# Editing a minibinder against a Clostridium HNH endonuclease

The target is an HNH endonuclease from Clostridium, possibly a single domain of it.

Target sequence: MPIYRKCTECGKKVLEGTLCQCEQDKKRKSYLDYKRRRMKDKEEKERQKFYSSNSWLRCRDSVIAHQLGLDLVEWSKGNIVQAETYHHCIPIKEDWNKRVDSNNIIGLTQENHIRVHKMMDKSNKDKENIQKALSDLIRKFEDEYY

Starting binder sequence: EPPPRERRRMRRIYRLVMKRARRLVEQGNFPALQRQFSGFERVARRARSRRFRDFLTRLLRRVRRQMRRAGFEPVLLPA

Structure prediction before any mutation:
């Protein structure tokens, strides 16, 4: 004598000991969501490891020397202000291959760093414009002195 | 003779860099000071402007003097 149960998703009768297609689809979706979250966590851990790596520290020190330790946004305005952080114009999560590209790294005060992030969050267009503007400042500094 | 504005700007950059170097000496952070010195050597090799190269050469001489007064002789880049 077959025994039936109700599917928890659609309510149809299904043979005891089997899964409804709805239940199978939910399990598959849940598994894919779990794997997606695990991959994002792994990628974030890799980025955190990079920032403590010797590759980053040597690259940063080279950029500090090349840019004379200046905030290049302030430099373009005629101000001589020491940079407090070194920012990737194109974030490493968007292009990992540019993580030690000196042409992708610019010195900023904390104040200017916060302003840049706020402008990047406005829209994708504003983000692209700011990324290009910062890259152009690096090139302009290079052309002025080098 | 360089313009007075440009001369003042370069002097301000020089003072800022030397302040950083003095702070590193005070902290005993000679690895960072060595990296800064080597970095300036690399940029001096790339500098096309005679004026900028002269600036970097003077800067290197003064940073080296600071390091030597603290008992640290910088490792020079190979020829």

Every structure and outcome here is computed rather than measured, with each effect drawn from a comparison of predicted interfaces.

## Binder helices 1 and 2

Q: Should I13V+R35K go into the affinity-maturation round?

A: No; it is predicted to undermine binding. In the starting binder, Ile13 on helix 1 rests against target Leu68, Leu70 and Ile80, while Arg35 on helix 2 forms a salt bridge with target Asp61. Both edits are conservative, yet the variant has no reliable placement on the target, so contacts cannot show which is responsible.

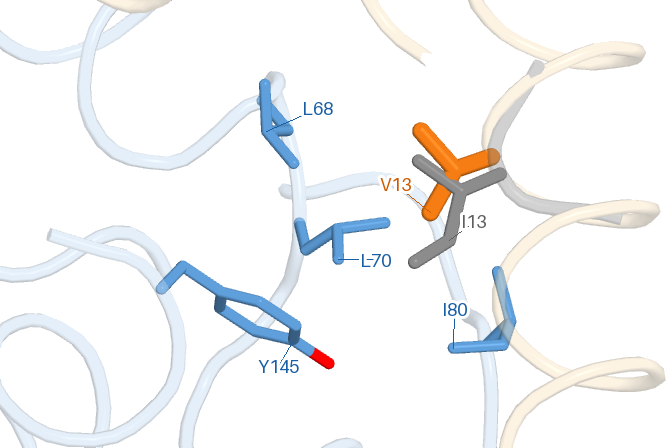
I13V beside target Leu68, Leu70 and Ile80, with the old side chain gray, the new one orange and target residues blue. Here and below, any dashes link polar atoms that lie close in one sampled model; a bond that most other predictions lack is treated as absent in the text.

Q: Is the F40A+R46F variant predicted to bind worse than the starting design?

A: Yes, it is modelled as worse. On binder helix 2, Phe40 lies against target Ala65 and Arg46 grazes target Tyr146. Alanine removes most of a hydrophobic side chain and phenylalanine removes a charge. Either could matter, but the variant's position is too uncertain to tell.

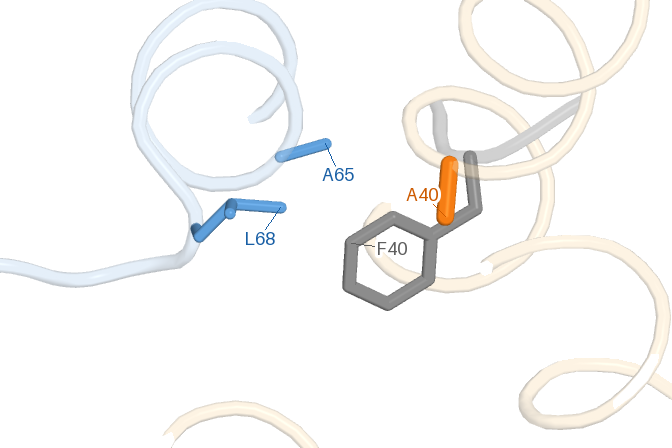
F40A, overlaid on the earlier pose, with target Ala65 and Leu68.

Q: Could you tell me whether M10W+R46Y improves predicted affinity?

A: No, predicted affinity drops. Binder Met10, on helix 1, only brushes target Tyr145, as binder Arg46 does target Tyr146. Aromatic rings can stack against tyrosines, but no dependable complex emerges to suggest that these do.

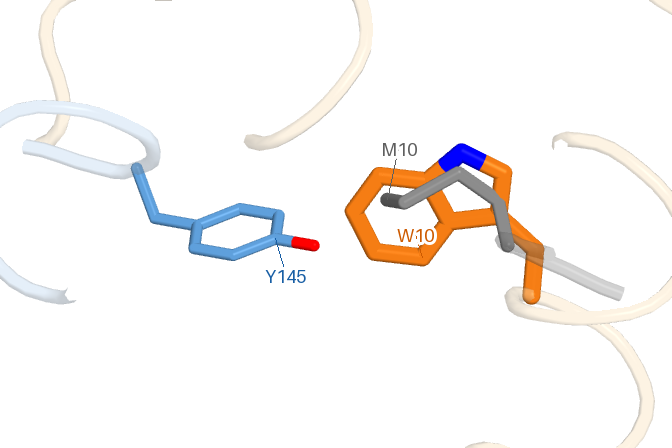
M10W next to target Tyr145.

Q: Is R9E+R46Y expected to increase affinity for the target?

A: No; a decrease is expected. Arg9, on binder helix 1, leans on target Trp75 and Ile80 and hydrogen-bonds to the tryptophan's backbone. Glutamate is shorter, oppositely charged and unable to donate that bond. This may contribute, though the variant's binding mode is unclear and R46Y comes with it.

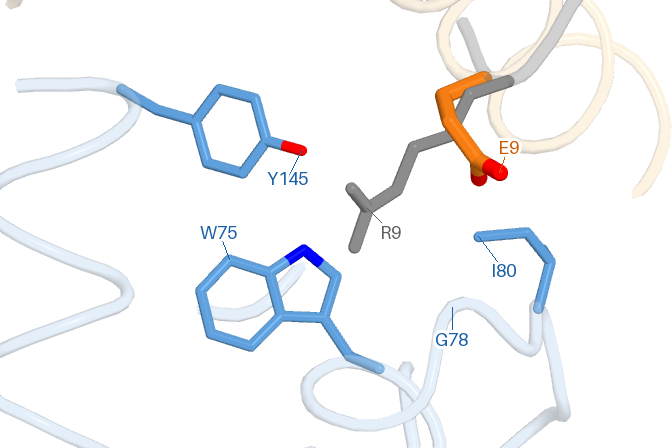
R9E, overlaid on the earlier pose, with target Trp75, Gly78 and Ile80.

## The binder loop beside target Tyr146

Q: Should Q36V+A47W be carried into the next round?

A: No; the prediction suggests weaker binding. Binder Gln36 on helix 2 lightly touches target Ala65, and Ala47 in the binder loop just reaches target Tyr146. Valine is a poorer helix former than glutamine, and tryptophan needs much more room than alanine. Without a trustworthy complex, both explanations remain guesses.

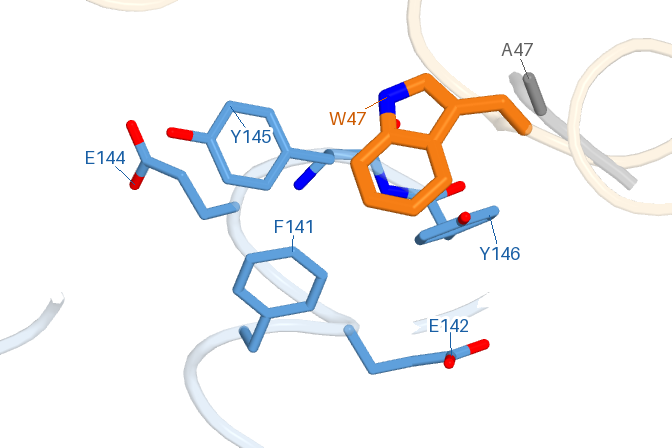
A47W, overlaid on the earlier pose, with target Phe141, Tyr145 and Tyr146.

Q: Is R35Q+R48Y modelled as a worse binder than the best design so far?

A: Yes, it is predicted to be worse. Neutral glutamine cannot keep binder Arg35's salt bridge to target Asp61, and tyrosine puts a rigid ring where the loop's flexible Arg48 lies against target Tyr146. The variant finds no convincing position, leaving the two effects unresolved.

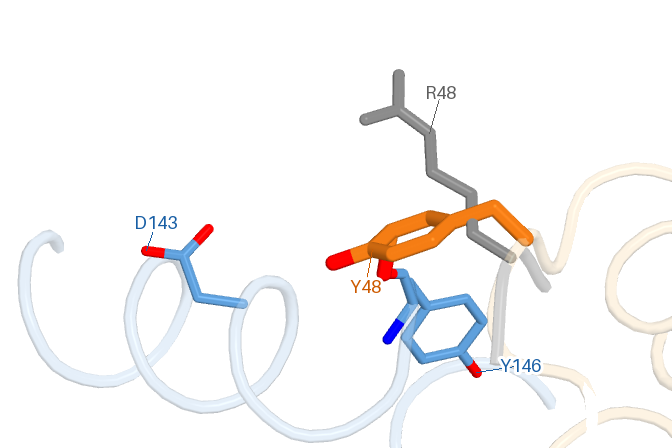
R48Y near target Asp143 and Tyr146.

## Binder helix 3 and the face of helix 1

Q: Does R20K+F52H improve the binder's computed affinity?

A: No, computed affinity falls. Binder Arg20 on helix 1 meets target Ile64, and Phe52 on helix 3 sits among target Leu68, Tyr145 and Tyr146. Histidine may be too polar for that patch, and lysine has less reach than arginine, but the new contacts cannot be reliably assigned.

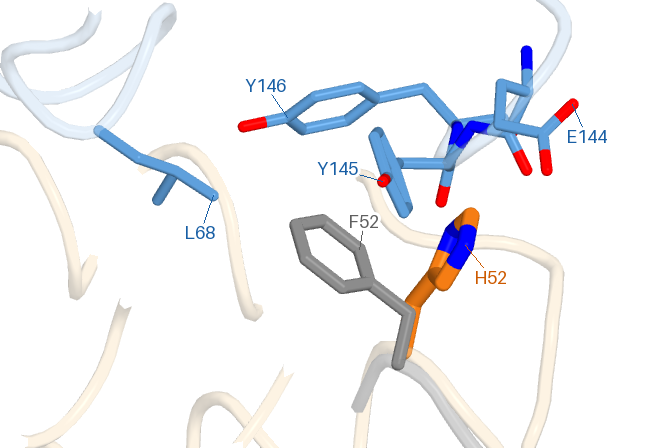
F52H, overlaid on the earlier pose, with target Leu68, Tyr145 and Tyr146.

Q: Is R9M+F40L expected to raise affinity?

A: No; it is expected to lower it. Methionine cannot reproduce binder Arg9's side-chain hydrogen bonding at target Trp75, and leucine offers less surface than binder Phe40 for covering target Ala65. Either loss is a plausible cause, although how this variant docks is uncertain.

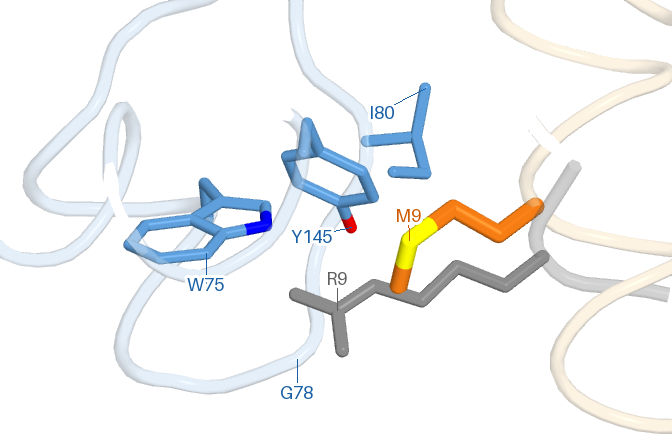
R9M beside target Trp75, Gly78 and Ile80.

Q: Does L16N+F52M belong in the next round?

A: No; it appears to weaken modelled binding. Binder Leu16 on helix 1 rests on target Gln82, and asparagine is more polar and less suited to a helix. Methionine replaces binder Phe52's ring with a flexible chain. No well-defined complex is available to separate these effects.

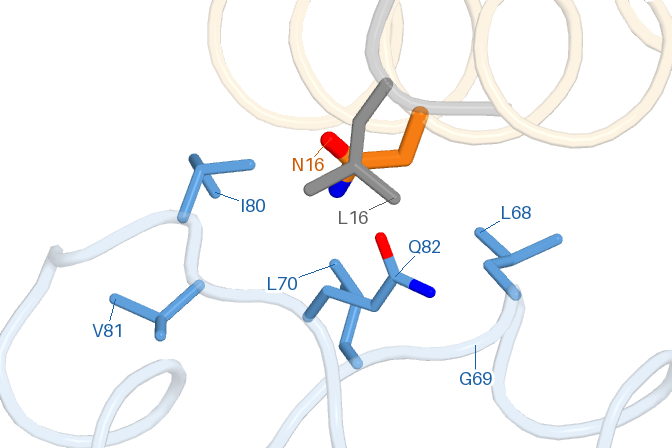
L16N, overlaid on the earlier pose, with target Ile80, Val81 and Gln82.

Q: Is R46K+F52L predicted to bind worse than the best design so far, still the starting binder?

A: No, it is predicted to bind better, and both edits are carried forward. Binder Leu52 keeps phenylalanine's contacts with target Tyr145 and Tyr146 but gives up target Leu68. Binder Lys46 has no consistent partner, whereas arginine skims target Tyr146. Leucine may fit the tyrosines more comfortably, but the contacts do not explain the gain.

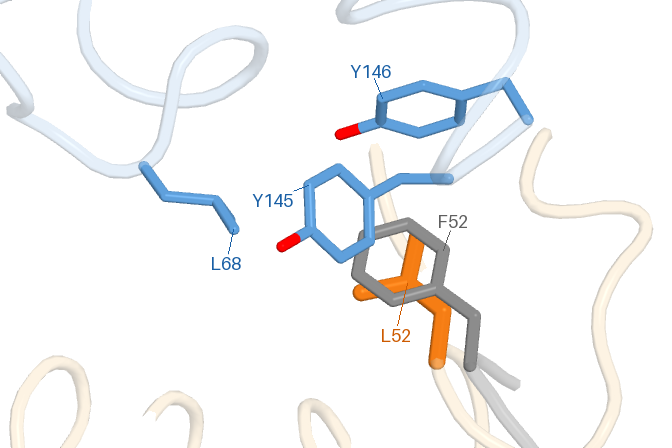
F52L with target Leu68, Tyr145 and Tyr146.

## Around target Ala65 and Tyr145

Q: Can you tell me whether G39M+S49Y improves predicted affinity?

A: No, predicted affinity drops sharply. Binder Gly39 on helix 2 just meets target Ala65, and Ser49 in the loop grazes target Tyr145. Both replacements are much larger, and the variant has no credible placement. Crowding is a reasonable inference, since a light contact need not mean spare room.

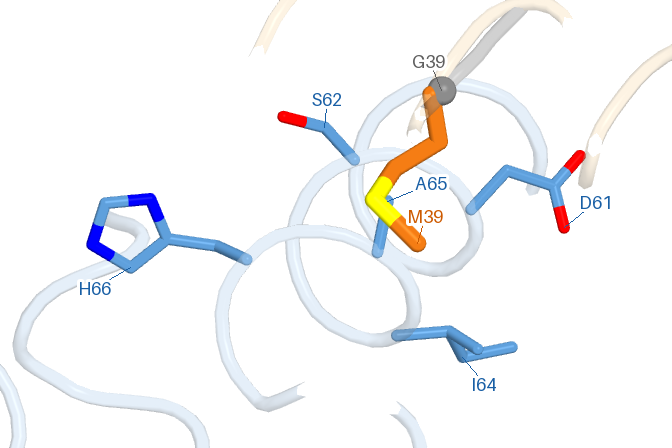
G39M, overlaid on the earlier pose, with target Asp61, Ser62 and Ala65.

Q: Is R9I+V43L expected to strengthen binding?

A: No; a large decrease is expected. In the best design so far, Arg9 only brushes target Trp75, Ile80 and Tyr145, while Val43 on helix 2 nestles against target Ala65, His66 and Tyr146. Leucine might overfill that site, but the complex is poorly defined and R9I could also be responsible.

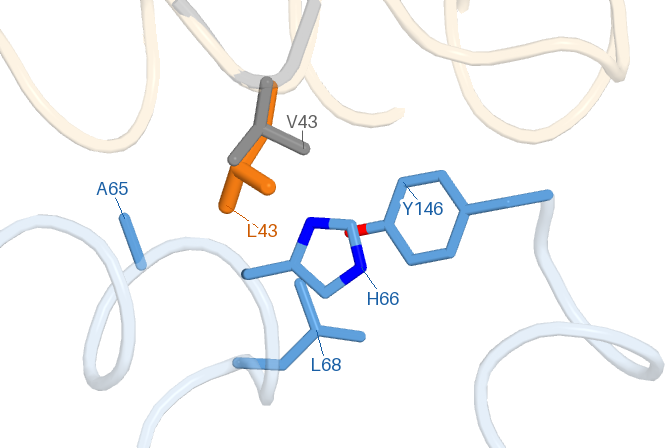
V43L, overlaid on the earlier pose, with target Ala65, His66 and Tyr146.

Q: Should E6Y+R51Q go forward into affinity maturation?

A: No; it is predicted to weaken binding. Binder Glu6 on helix 1 sits near the similarly charged target Glu144 but also hydrogen-bonds to target Tyr145. Tyrosine removes the charge, yet keeps only a glancing touch in place of that bond. Binder position 51 on helix 3 has no stable target contact before or after. Elsewhere, binder Leu16 loses its contact with target Val81, so the losses may outweigh any relief from repulsion.

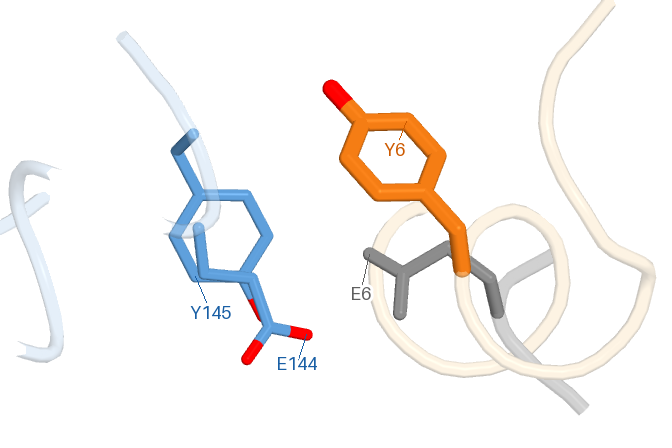
E6Y beside target Glu144 and Tyr145.

Q: Is E6L+I13E computed to bind worse than the best design so far?

A: Yes, its predicted binding is much worse. Leucine cannot make binder Glu6's hydrogen bond to target Tyr145, and I13E puts a charge where isoleucine meets target Leu68, Leu70 and Ile80. Burying a carboxylate among hydrophobic groups is costly, making I13E the likelier cause, though the edits come together and yield no reliable complex.

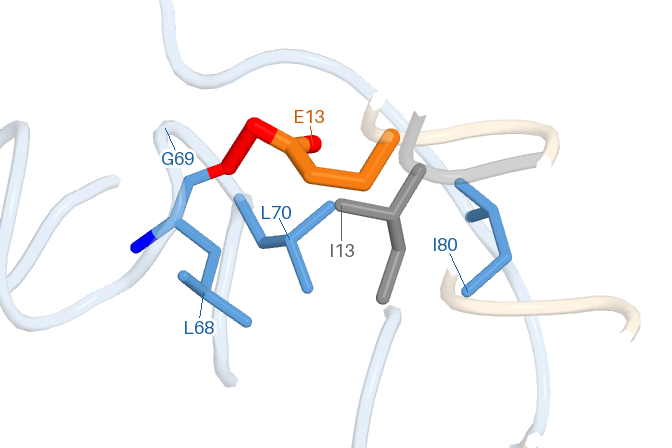
I13E with target Leu68, Leu70 and Ile80.

## Near target Leu68 and Asp61

Q: Does V17I+A32S improve this binder's modelled affinity?

A: Yes, modelled affinity improves greatly, and both edits are kept. On binder helix 1, Ile17 only grazes target Leu68, just as valine does. On helix 2, neither Ala32 nor Ser32 holds a consistent target contact. Isoleucine adds a little hydrophobic bulk and serine adds a hydroxyl, but these contacts leave so large a gain unexplained.

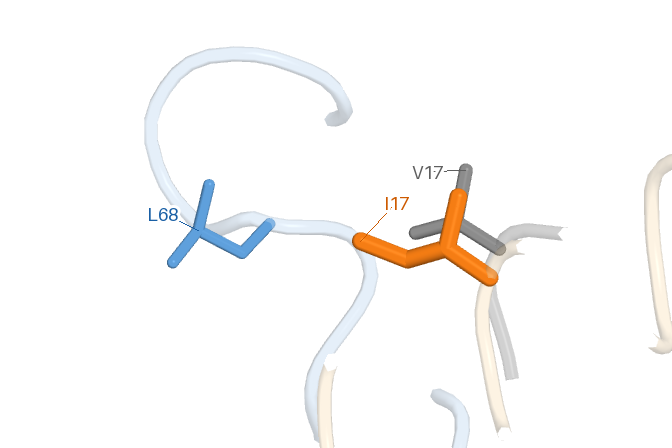
V17I next to target Leu68.

Q: Is R35N+F40Y expected to increase affinity?

A: Yes, an increase is expected, and the pair joins the best design so far. Binder Arg35 forms a salt bridge with target Asp61 but also lies near the positive target Arg60. Asn35 hydrogen-bonds to the same aspartate, perhaps keeping a useful partner without the repulsion. Binder Tyr40 covers target Ala65 and Leu68, as phenylalanine does. Neither edit can be credited alone.

Other contacts shift too. Binder Arg9 settles against target Ile80 but loses its hydrogen bond to target Trp75, binder Leu16 gains a backbone hydrogen bond to target Gln82, and binder Ile17 now presses on target Leu68. Binder Glu6 is no longer close to target Glu144, and binder Val43 loses its packing against target Ala65.

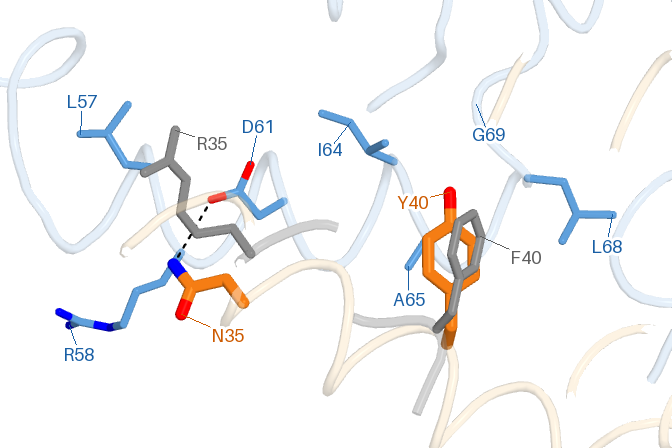
R35N+F40Y with target Asp61, Ile64, Ala65 and Leu68.

## Helix 2's charges and helix 1's hydrophobic face

Q: Should R42N+K46Y go into the affinity-maturation round?

A: It is optional; predicted binding is about the same, and the edits are not kept. On binder helix 2, Arg42 brushes target Ser62, and Lys46 now forms a salt bridge with target Glu142. Neither replacement holds a contact. Binder Val43 also loses target His66, and binder Arg48 loses a backbone hydrogen bond with target Tyr145. The contacts do not reveal why these losses cost so little.

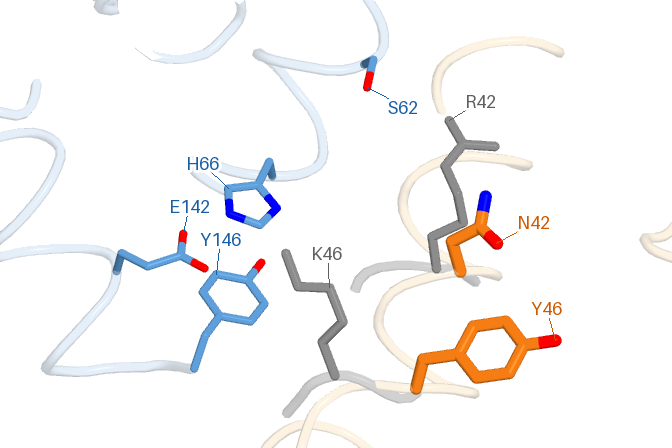
R42N+K46Y with target Ser62, His66, Glu142 and Tyr146.

Q: Is I13V+R42N predicted to bind worse than the best design so far?

A: No, it is predicted to be roughly equivalent, and the design stays unchanged. Binder Val13 reaches target Leu68, Leu70 and Ile80 just as isoleucine does, suggesting that a smaller hydrophobic residue suffices in this background. Binder Asn42 loses arginine's light touch on target Ser62, and the salt bridge from binder Lys46 to target Glu142 disappears, again with little apparent cost.

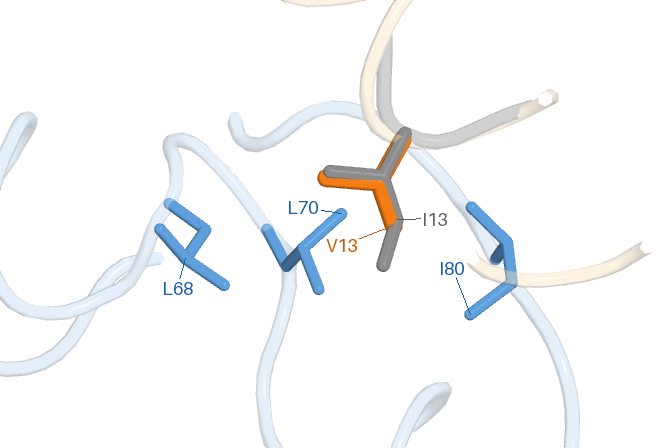
I13V against target Leu68, Leu70 and Ile80.

## The whole interface

The best design overall carries V17I+A32S+R35N+F40Y+R46K+F52L. Its interface is modelled with confidence, and it is predicted to bind far better than the starting binder.

Final binder sequence: EPPPRERRRMRRIYRLIMKRARRLVEQGNFPSLQNQFSGYERVARKARSRRLRDFLTRLLRRVRRQMRRAGFEPVLLPA

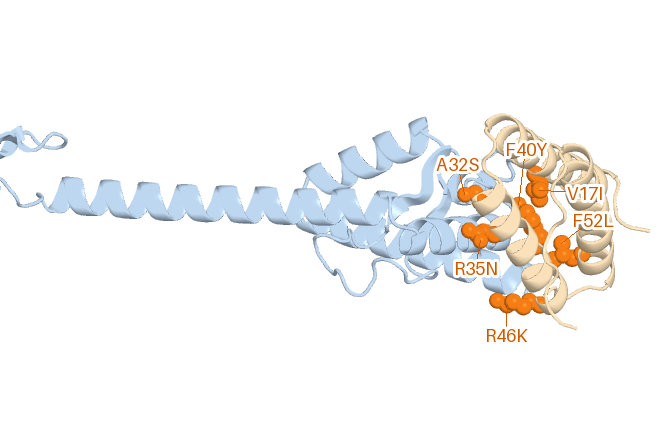
The final complex, with the target pale blue, the binder pale orange and side chains that differ from the start as orange spheres.

The predictions favor hydrophobic cover for target Leu68, Leu70 and Ile80, supplied by binder Ile13, Leu16 and Ile17. Valine appears tolerable at binder position 13 in the improved design, although the early variant pairing it with R35K fares worse. Binder Arg9, Arg12 and Arg20 flank this patch, the latter two hydrogen-bonding to the target's backbone.

Around target Asp61, the favored design uses neutral polar side chains: binder Ser32, Asn35 and Gln36 all hydrogen-bond to it, and the serine also reaches target Arg60. Further along, aromatic binder Tyr40 covers target Ala65 and Leu68, compact Val43 meets target His66 and Tyr146, and aliphatic Leu52 rests on target Tyr145. Binder Arg48 ties the loop to the target's backbone, while the salt bridge from binder Lys46 seems dispensable.

The predictions most strongly disfavor variants that put a negative charge at binder position 13 or add bulk at positions 39, 43 and 49. Because every edit comes with a partner, these are inferences from pairs. Overall, the predictions favor keeping the hydrophobic face uncharged, those small side chains small, and the partners of target Asp61 polar.